Q: What chemical problem does this site on the Spirosoma DUF1493 family protein pose for a nanobody?

A: Its helices present aromatic and aliphatic side chains alongside charged ones, so a binder has to cover greasy surface while accommodating the charges. Every structure and binding change discussed here is computed rather than measured.

Q: The target sequence is MDELFTRLGQQWDETGFFGLLRDQNLRFDLGEQALEILKEIDFSELDQIPKQYISLLWFIPISMEWQGQRLADRTEKSILHQYIKLQSEILNELERILDVP

The starting nanobody is QVQLQESGGGLVEAGGSLRLSCLGSGLTSSINAMGWFRQAPGKEREFVASIIWIDGFTNYADSVKGRFTISRDNAKNTVYLQMSSLKPEDTAVYYCAGMLSLRSFVWGQGTQVTVSS

Computed backbone of the complex, before any changes:
Amino acid sequence: MDELFTRLGQQWDETGFFGLLRDQNLRFDLGEQALEILKEIDFSELDQIPKQYISLLWFIPISMEWQGQRLADRTEKSILHQYIKLQSEILNELERILDVP
Amino acid sequence: QVQLQESGGGLVEAGGSLRLSCLGSGLTSSINAMGWFRQAPGKEREFVASIIWIDGFTNYADSVKGRFTISRDNAKNTVYLQMSSLKPEDTAVYYCAGMLSLRSFVWGQGTQVTVSS
């Protein structure tokens, strides 16, 4: 198991960005750390995406879409805009990583 | 266009079971993941369960783990939510969602589940 896989998985733990987001605890400082981890992932020289990454990566857009809908009902407009901006940056990296449009 | 249609909702006594279905139609080969969400009166929409198409990996909300099971029928482009040990707090409109791309989701119109005590 490589270091990037371990660091990405930790983002889903109870102290990681995605784990805390699941519990309605939005931490933009941790979101920036999650984004930096994604920026380090590069599968461009591989024939296939490593299988172990698939569930960790593909659940990100599901999780962020769901949490964005919850935030839209109860969060100040400026904070919602900041969330949407972070979401877009994360999705930009996922498009690169997964080689999808 | 992809369209999702839920069915299987209804009235059930606490402790009972229901099976929800979500039928996809249109360009359903573009769906990367599907899931179930629910919204009780006066509450936020919340995640229930999801299944990722490429490997079949499932995720569940803590409140339903061990009671609900998401599954799929690849031949019919259908996703199921088997609900068991139902509680009054499971009362909600249940929505099916499909992920067409990382940025694009499609939602069904919802099906009512009412669990009576």

Numbering runs sequentially along each chain, with no antibody scheme. Is the first substitution, binder Arg103→Thr, favourable or unfavourable for binding?

A: Arg103, in CDR3, lies against target Leu91, hydrogen-bonds to Asn92 and forms a salt bridge with Glu95. The prediction is strongly unfavourable. No reliable bound arrangement emerges, but threonine is plausibly too short to replace those interactions. The starting design remains the running best.

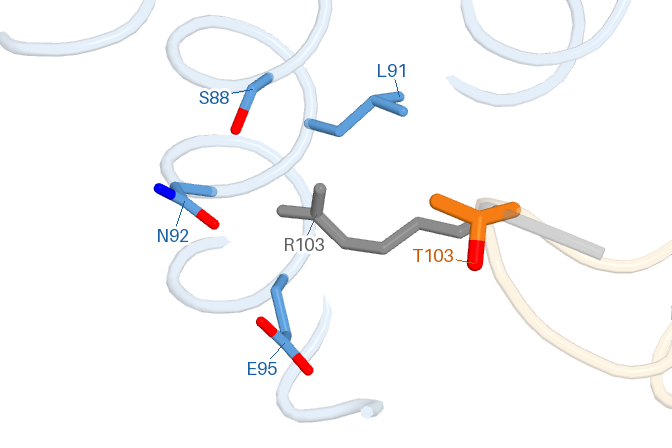
Binder Arg103→Thr near target Ser88, Leu91, Asn92 and Glu95, with the old side chain gray, the new one orange and target residues blue. Only one of the repeated predictions is pictured each time, with dashes for its possible hydrogen bonds; only those that persist from model to model count as bonds in the text.

Q: Are Ile31→Leu and Ile54→Tyr together harmful or helpful?

A: Binder Ile31, in CDR1, has no lasting contact, and binder Ile54, in CDR2, grazes the target's own Ile54. Helpful, the prediction suggests, and both carry forward. Tyr54 rests against target Ile54, while Leu31 still has no steady partner. The ring may improve packing, but this round cannot separate the two substitutions.

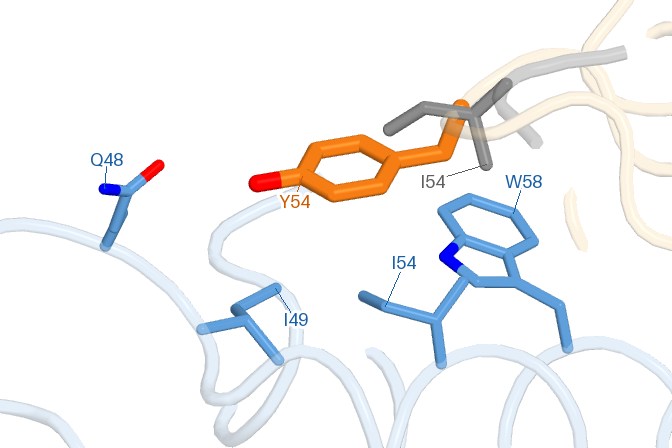
Binder Ile54→Tyr near target Gln48, Ile49, Ile54 and Trp58.

Q: Does Leu102→Tyr strengthen or weaken the complex?

A: This CDR3 leucine nestles among target Trp58, Pro61, Leu94, Glu95 and Val100. Tyrosine greatly weakens the predicted complex, so leucine stays. The variant cannot be placed with confidence; a larger ring with a polar tip may not fit this mostly hydrophobic pocket.

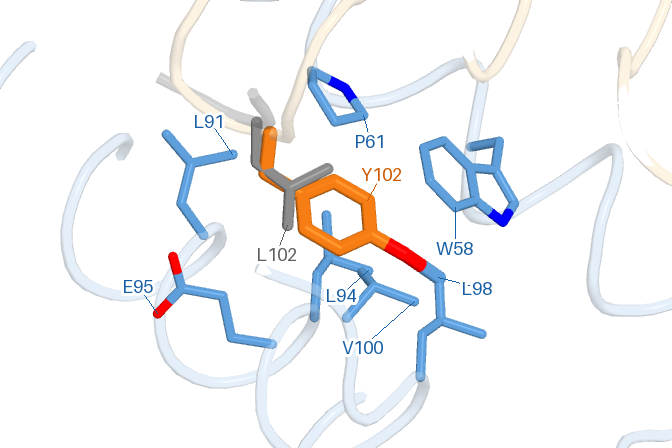
Binder Leu102→Tyr among target Trp58, Pro61, Leu94, Glu95 and Val100.

Q: Is Asn32→Leu favourable or unfavourable?

A: Asn32, in CDR1, lies against target Trp58. The substitution is predicted to be favourable and joins the running best. Leucine meets the same tryptophan, and its hydrocarbon probably suits the indole ring better than a polar amide does.

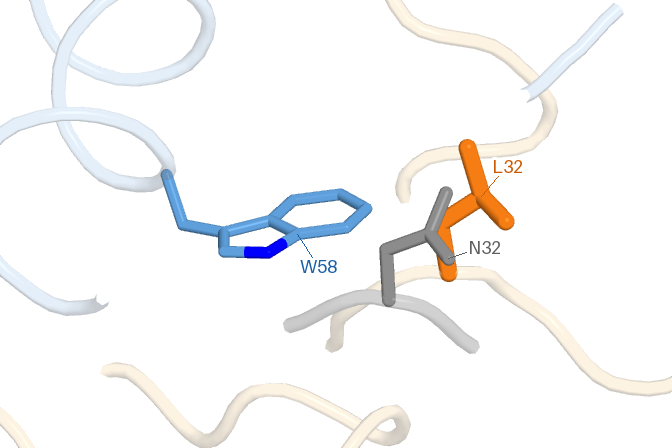
Binder Asn32→Leu beside target Trp58.

Q: Is Phe57→Pro harmful or helpful?

A: Phe57, in CDR2, covers target Ile54 and Ser55. Very harmful, by the prediction, so it is dropped. Proline keeps only Ile54. Binder Ile52 gains target Phe59, but binder Phe47 loses it, Met99 loses target Ile62, and Arg45 loses its backbone hydrogen bond to target Trp66. Losing the ring while constraining the backbone may shift how the binder sits.

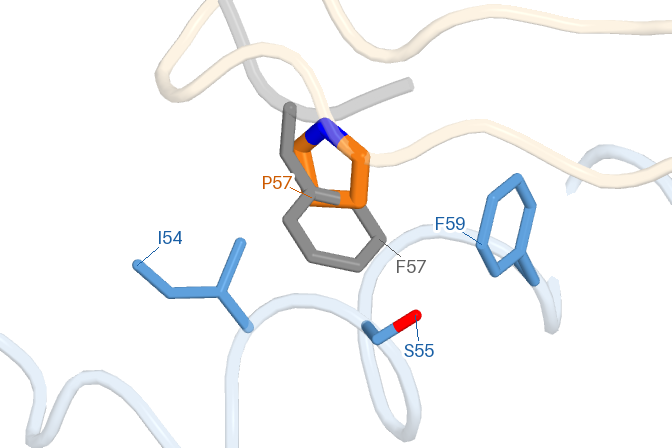
Binder Phe57→Pro near target Ile54, Ser55 and Phe59.

Q: Does Ala97→Leu strengthen or weaken the complex?

A: Ala97, at the base of CDR3, makes no consistent contact. Leucine strengthens the modelled complex and is kept. It only brushes target Ile62, but binder Phe37 now settles against that residue too, suggesting that the added bulk tightens the local packing.

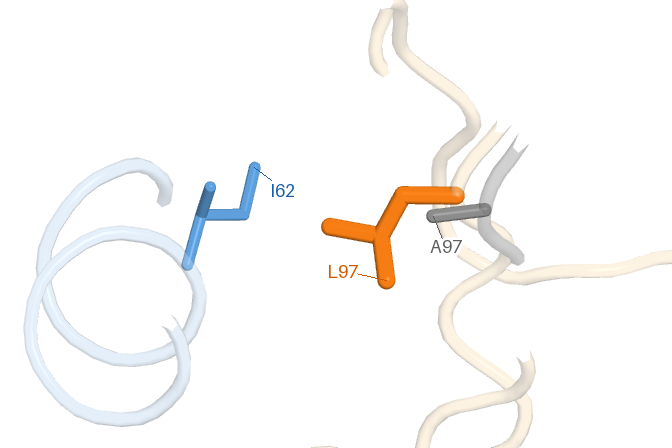
Binder Ala97→Leu beside target Ile62.

Q: Is Ile52→Met favourable or unfavourable?

A: Ile52, in CDR2, leans on target Trp58. The computed effect is unfavourable, so isoleucine stays. Methionine still reaches Trp58, but binder Met99 loses target Ile62. A compact, branched side chain may support the surrounding fit better.

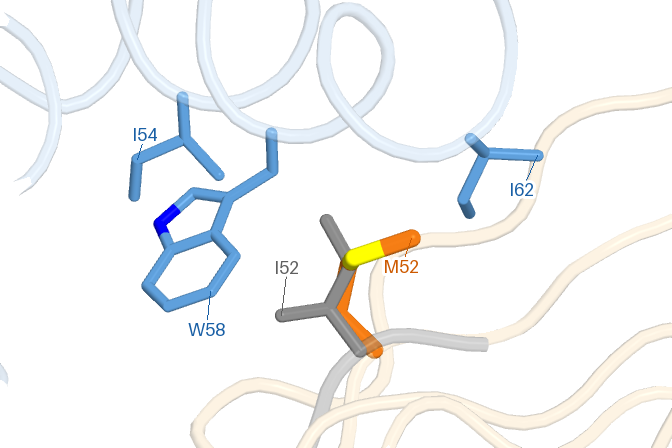
Binder Ile52→Met near target Ile54, Trp58 and Ile62.

Q: Is Ser29→Asp harmful or helpful?

A: Ser29, in CDR1, has no steady partner on the target. Neither, apparently: predicted binding is about the same, and serine stays. Aspartate finds no partner either, which probably explains the indifference.

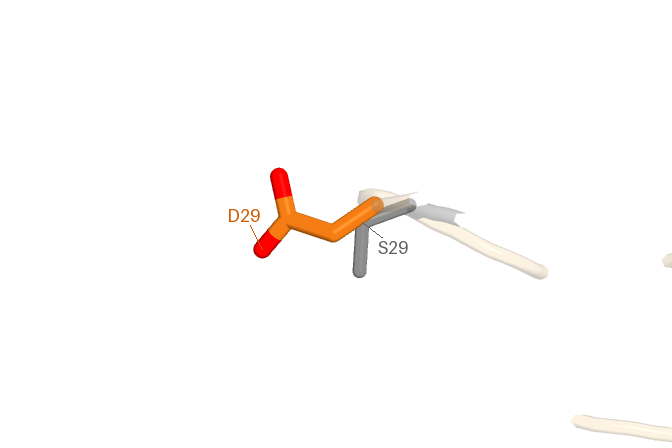
Binder Ser29→Asp, with no target residue close enough to draw.

Q: Do Arg103→Ile and Phe105→His together strengthen or weaken the complex?

A: In the running best, Arg103 hydrogen-bonds to target Ser88 as well as engaging Leu91, Asn92 and Glu95. Its CDR3 neighbour Phe105 covers target Pro61, Ile62 and Glu65. The pair sharply weakens predicted binding and is discarded. There is no trustworthy structure to inspect. Lost polar bonds and poorer hydrophobic cover could both contribute.

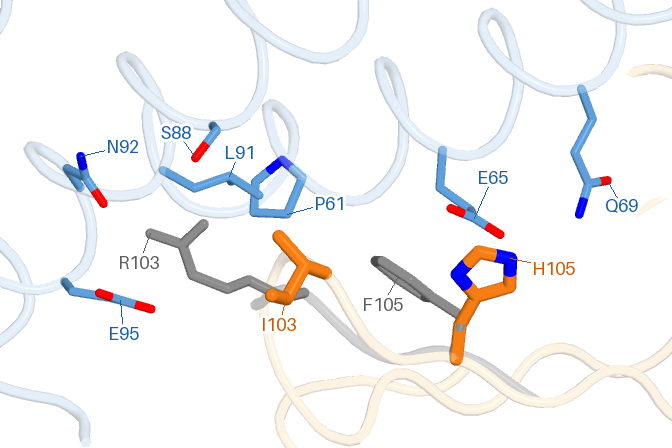
Binder Arg103→Ile and Phe105→His laid onto the earlier design's pose, near target Pro61, Glu65, Asn92 and Glu95.

Q: Is Asp55→Asn favourable or unfavourable?

A: Asp55, in CDR2, rests on target Ile54. Neither; it looks neutral in the prediction and is not adopted. Asparagine only skims that isoleucine, and binder Tyr54 loses contact with it, so this packing and the negative charge seem to matter little.

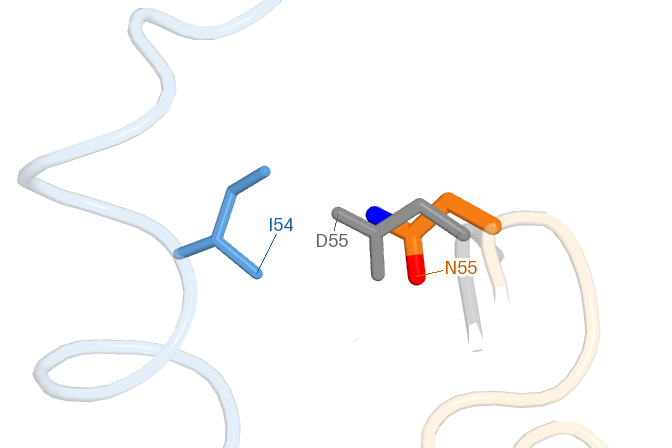
Binder Asp55→Asn beside target Ile54.

Q: Are Ile52→Ser and Tyr54→Ser together harmful or helpful?

A: Both CDR2 residues touch target Trp58, and Tyr54 also meets target Ile54. The pair is predicted to be very harmful and is dropped. Ser52 still touches Trp58, Ser54 has no lasting contact, and binder Leu102 loses a contact with target Leu98. Small polar side chains probably cover this greasy patch poorly, though their separate costs are unknown.

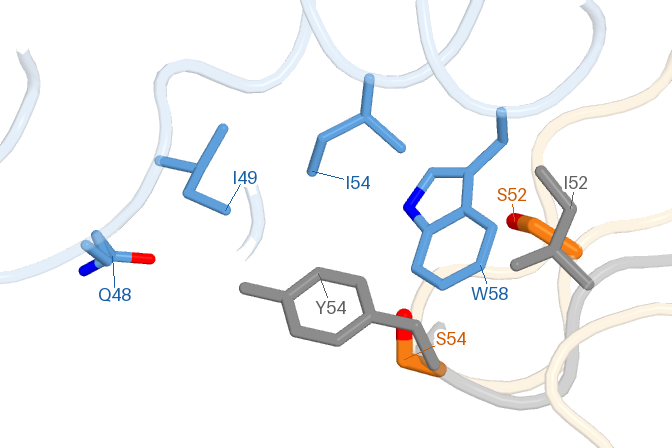
Binder Ile52→Ser and Tyr54→Ser near target Gln48, Ile49, Ile54 and Trp58.

Q: Do Phe57→Leu and Met99→Asn strengthen or weaken the complex?

A: Phe57 covers target Ile54 and Ser55, while Met99, in CDR3, spans target Trp58, Pro61 and Ile62. Together they greatly weaken the modelled complex, and neither is kept. Leu57 retains only Ser55 and Asn99 only Ile62, while binder Leu102 loses target Trp58, Pro61 and Leu98. The hydrophobic centre appears to loosen, but neither substitution can be blamed alone.

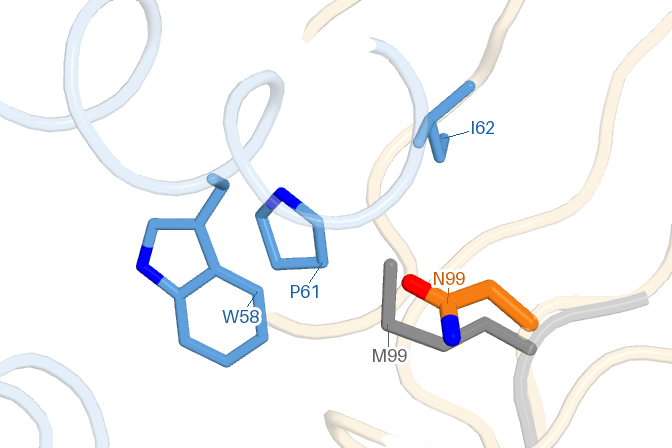
Binder Met99→Asn near target Trp58, Pro61 and Ile62.

Q: Is Phe105→Leu favourable or unfavourable?

A: The binder's ring lies across target Pro61, Ile62 and Glu65. The prediction is unfavourable, so phenylalanine stays. Leucine keeps Ile62 and Glu65 but misses Pro61, suggesting that breadth matters here as well as hydrophobicity.

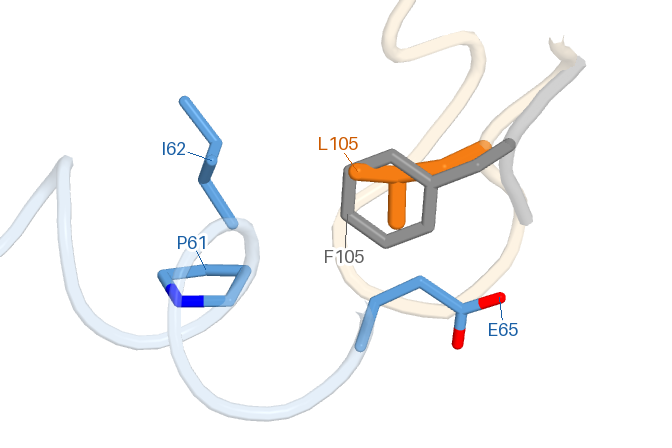
Binder Phe105→Leu near target Pro61, Ile62 and Glu65.

Q: Is Tyr54→Leu harmful or helpful?

A: Binder Tyr54 contacts target Ile54 and Trp58. Neither, as far as the prediction shows, and tyrosine stays. Leucine makes no steady contact, so the ring's packing seems dispensable. That cautions against crediting tyrosine alone for the earlier paired gain.

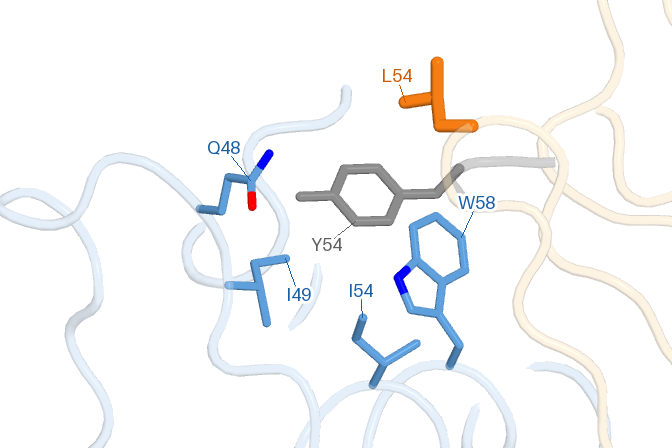
Binder Tyr54→Leu near target Gln48, Ile49, Ile54 and Trp58.

Q: Does combining Ser29→Asp with Asp55→Asn strengthen or weaken the complex?

A: Binder Ser29 has no regular partner, and Asp55 touches target Ile54. It does neither in the model, leaving the running best unchanged. Asp29 stays unengaged, Asn55 grazes target Ile54, and binder Tyr54 slips off it, echoing the separate rounds.

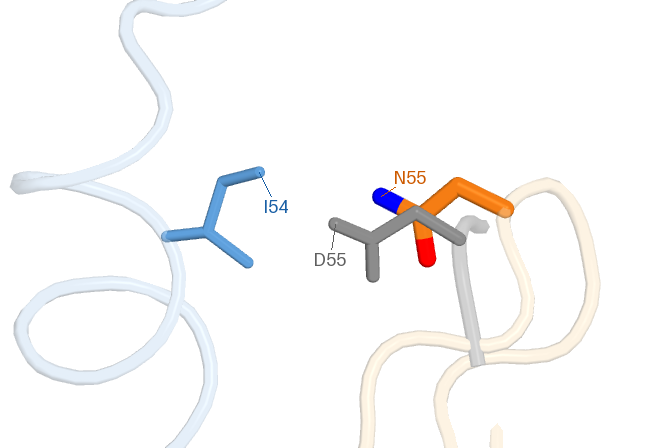
Binder Asp55→Asn next to target Ile54.

Q: Is Asn59→Leu favourable or unfavourable?

A: Asn59, in CDR2, only brushes target Phe59 in the running best. Neither; the computed effect looks neutral, and asparagine stays. Leucine sits more fully against Phe59, and the contacts do not explain why that brings no gain.

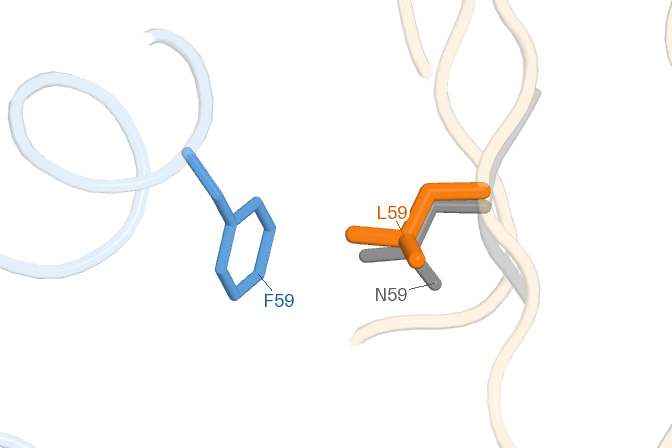
Binder Asn59→Leu beside target Phe59.

Q: Is Arg103→Met harmful or helpful?

A: The binder's arginine lies along target Leu91, hydrogen-bonds to Ser88 and Asn92, and pairs with Glu95. Very harmful, according to the prediction, so it is not kept. Methionine touches Leu91 and Asn92 but makes no hydrogen bonds or salt bridge. A long side chain alone appears insufficient.

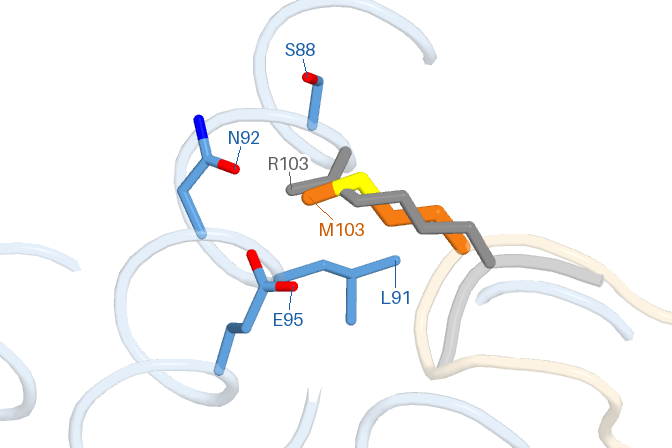
Binder Arg103→Met near target Ser88, Leu91, Asn92 and Glu95.

Q: Does Arg103→Glu strengthen or weaken the complex?

A: Arginine starts with those same partners, including the negatively charged target Glu95. Glutamate weakens the predicted complex, and arginine stays. Glu103 keeps Leu91, loses the polar bonds and puts a like charge near Glu95, which probably repels it. The contacts do not explain why this costs less than methionine.

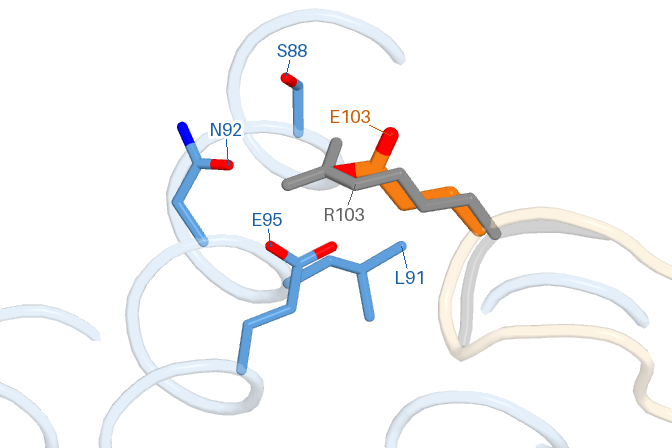
Binder Arg103→Glu near target Ser88, Leu91, Asn92 and Glu95.

Q: Which design is best overall?

A: The one carrying Ile31→Leu, Asn32→Leu, Ile54→Tyr and Ala97→Leu. It is predicted to bind far better than the start, with a confidently modelled interface. Its sequence is QVQLQESGGGLVEAGGSLRLSCLGSGLTSSLLAMGWFRQAPGKEREFVASIIWYDGFTNYADSVKGRFTISRDNAKNTVYLQMSSLKPEDTAVYYCLGMLSLRSFVWGQGTQVTVSS

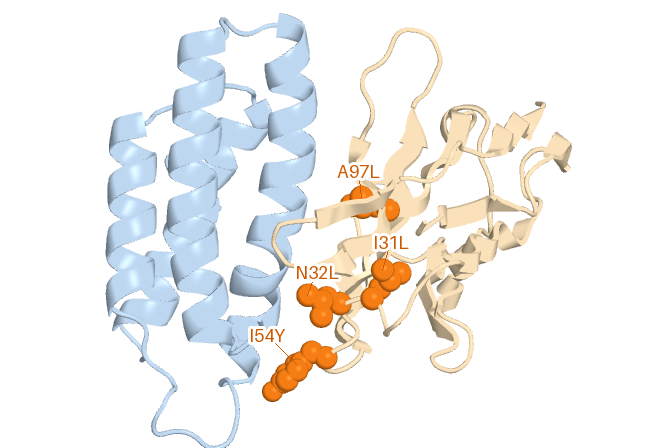
The whole final complex, target pale blue and binder pale orange, with side chains that differ from the start as orange spheres.

Q: What does this target want from a binder?

A: The predictions favour well-fitted hydrophobic cover over target Trp58, Pro61 and Ile62. On the binder, that means leucine at 32 and 97, branched isoleucine at 52, a broad ring at 105, pocket-sized leucine at 102 and probably methionine at 99, with Phe57 covering the adjacent patch. They also favour arginine at 103, whose charged tip can engage target Ser88, Asn92 and Glu95.

The binder's framework contributes too, although no round varies it: Phe37, Phe47 and the Arg45 backbone meet target Trp66, and Glu44 pairs with target Arg70 and Arg74. Binder positions 29, 55 and 59 tolerate the substitutions tried, and 54 accepts leucine.

The predictions argue against replacing binder Arg103, or placing tyrosine at 102, proline at 57, methionine at 52 or leucine at 105. The paired rounds also suggest avoiding small polar side chains over the hydrophobic centre.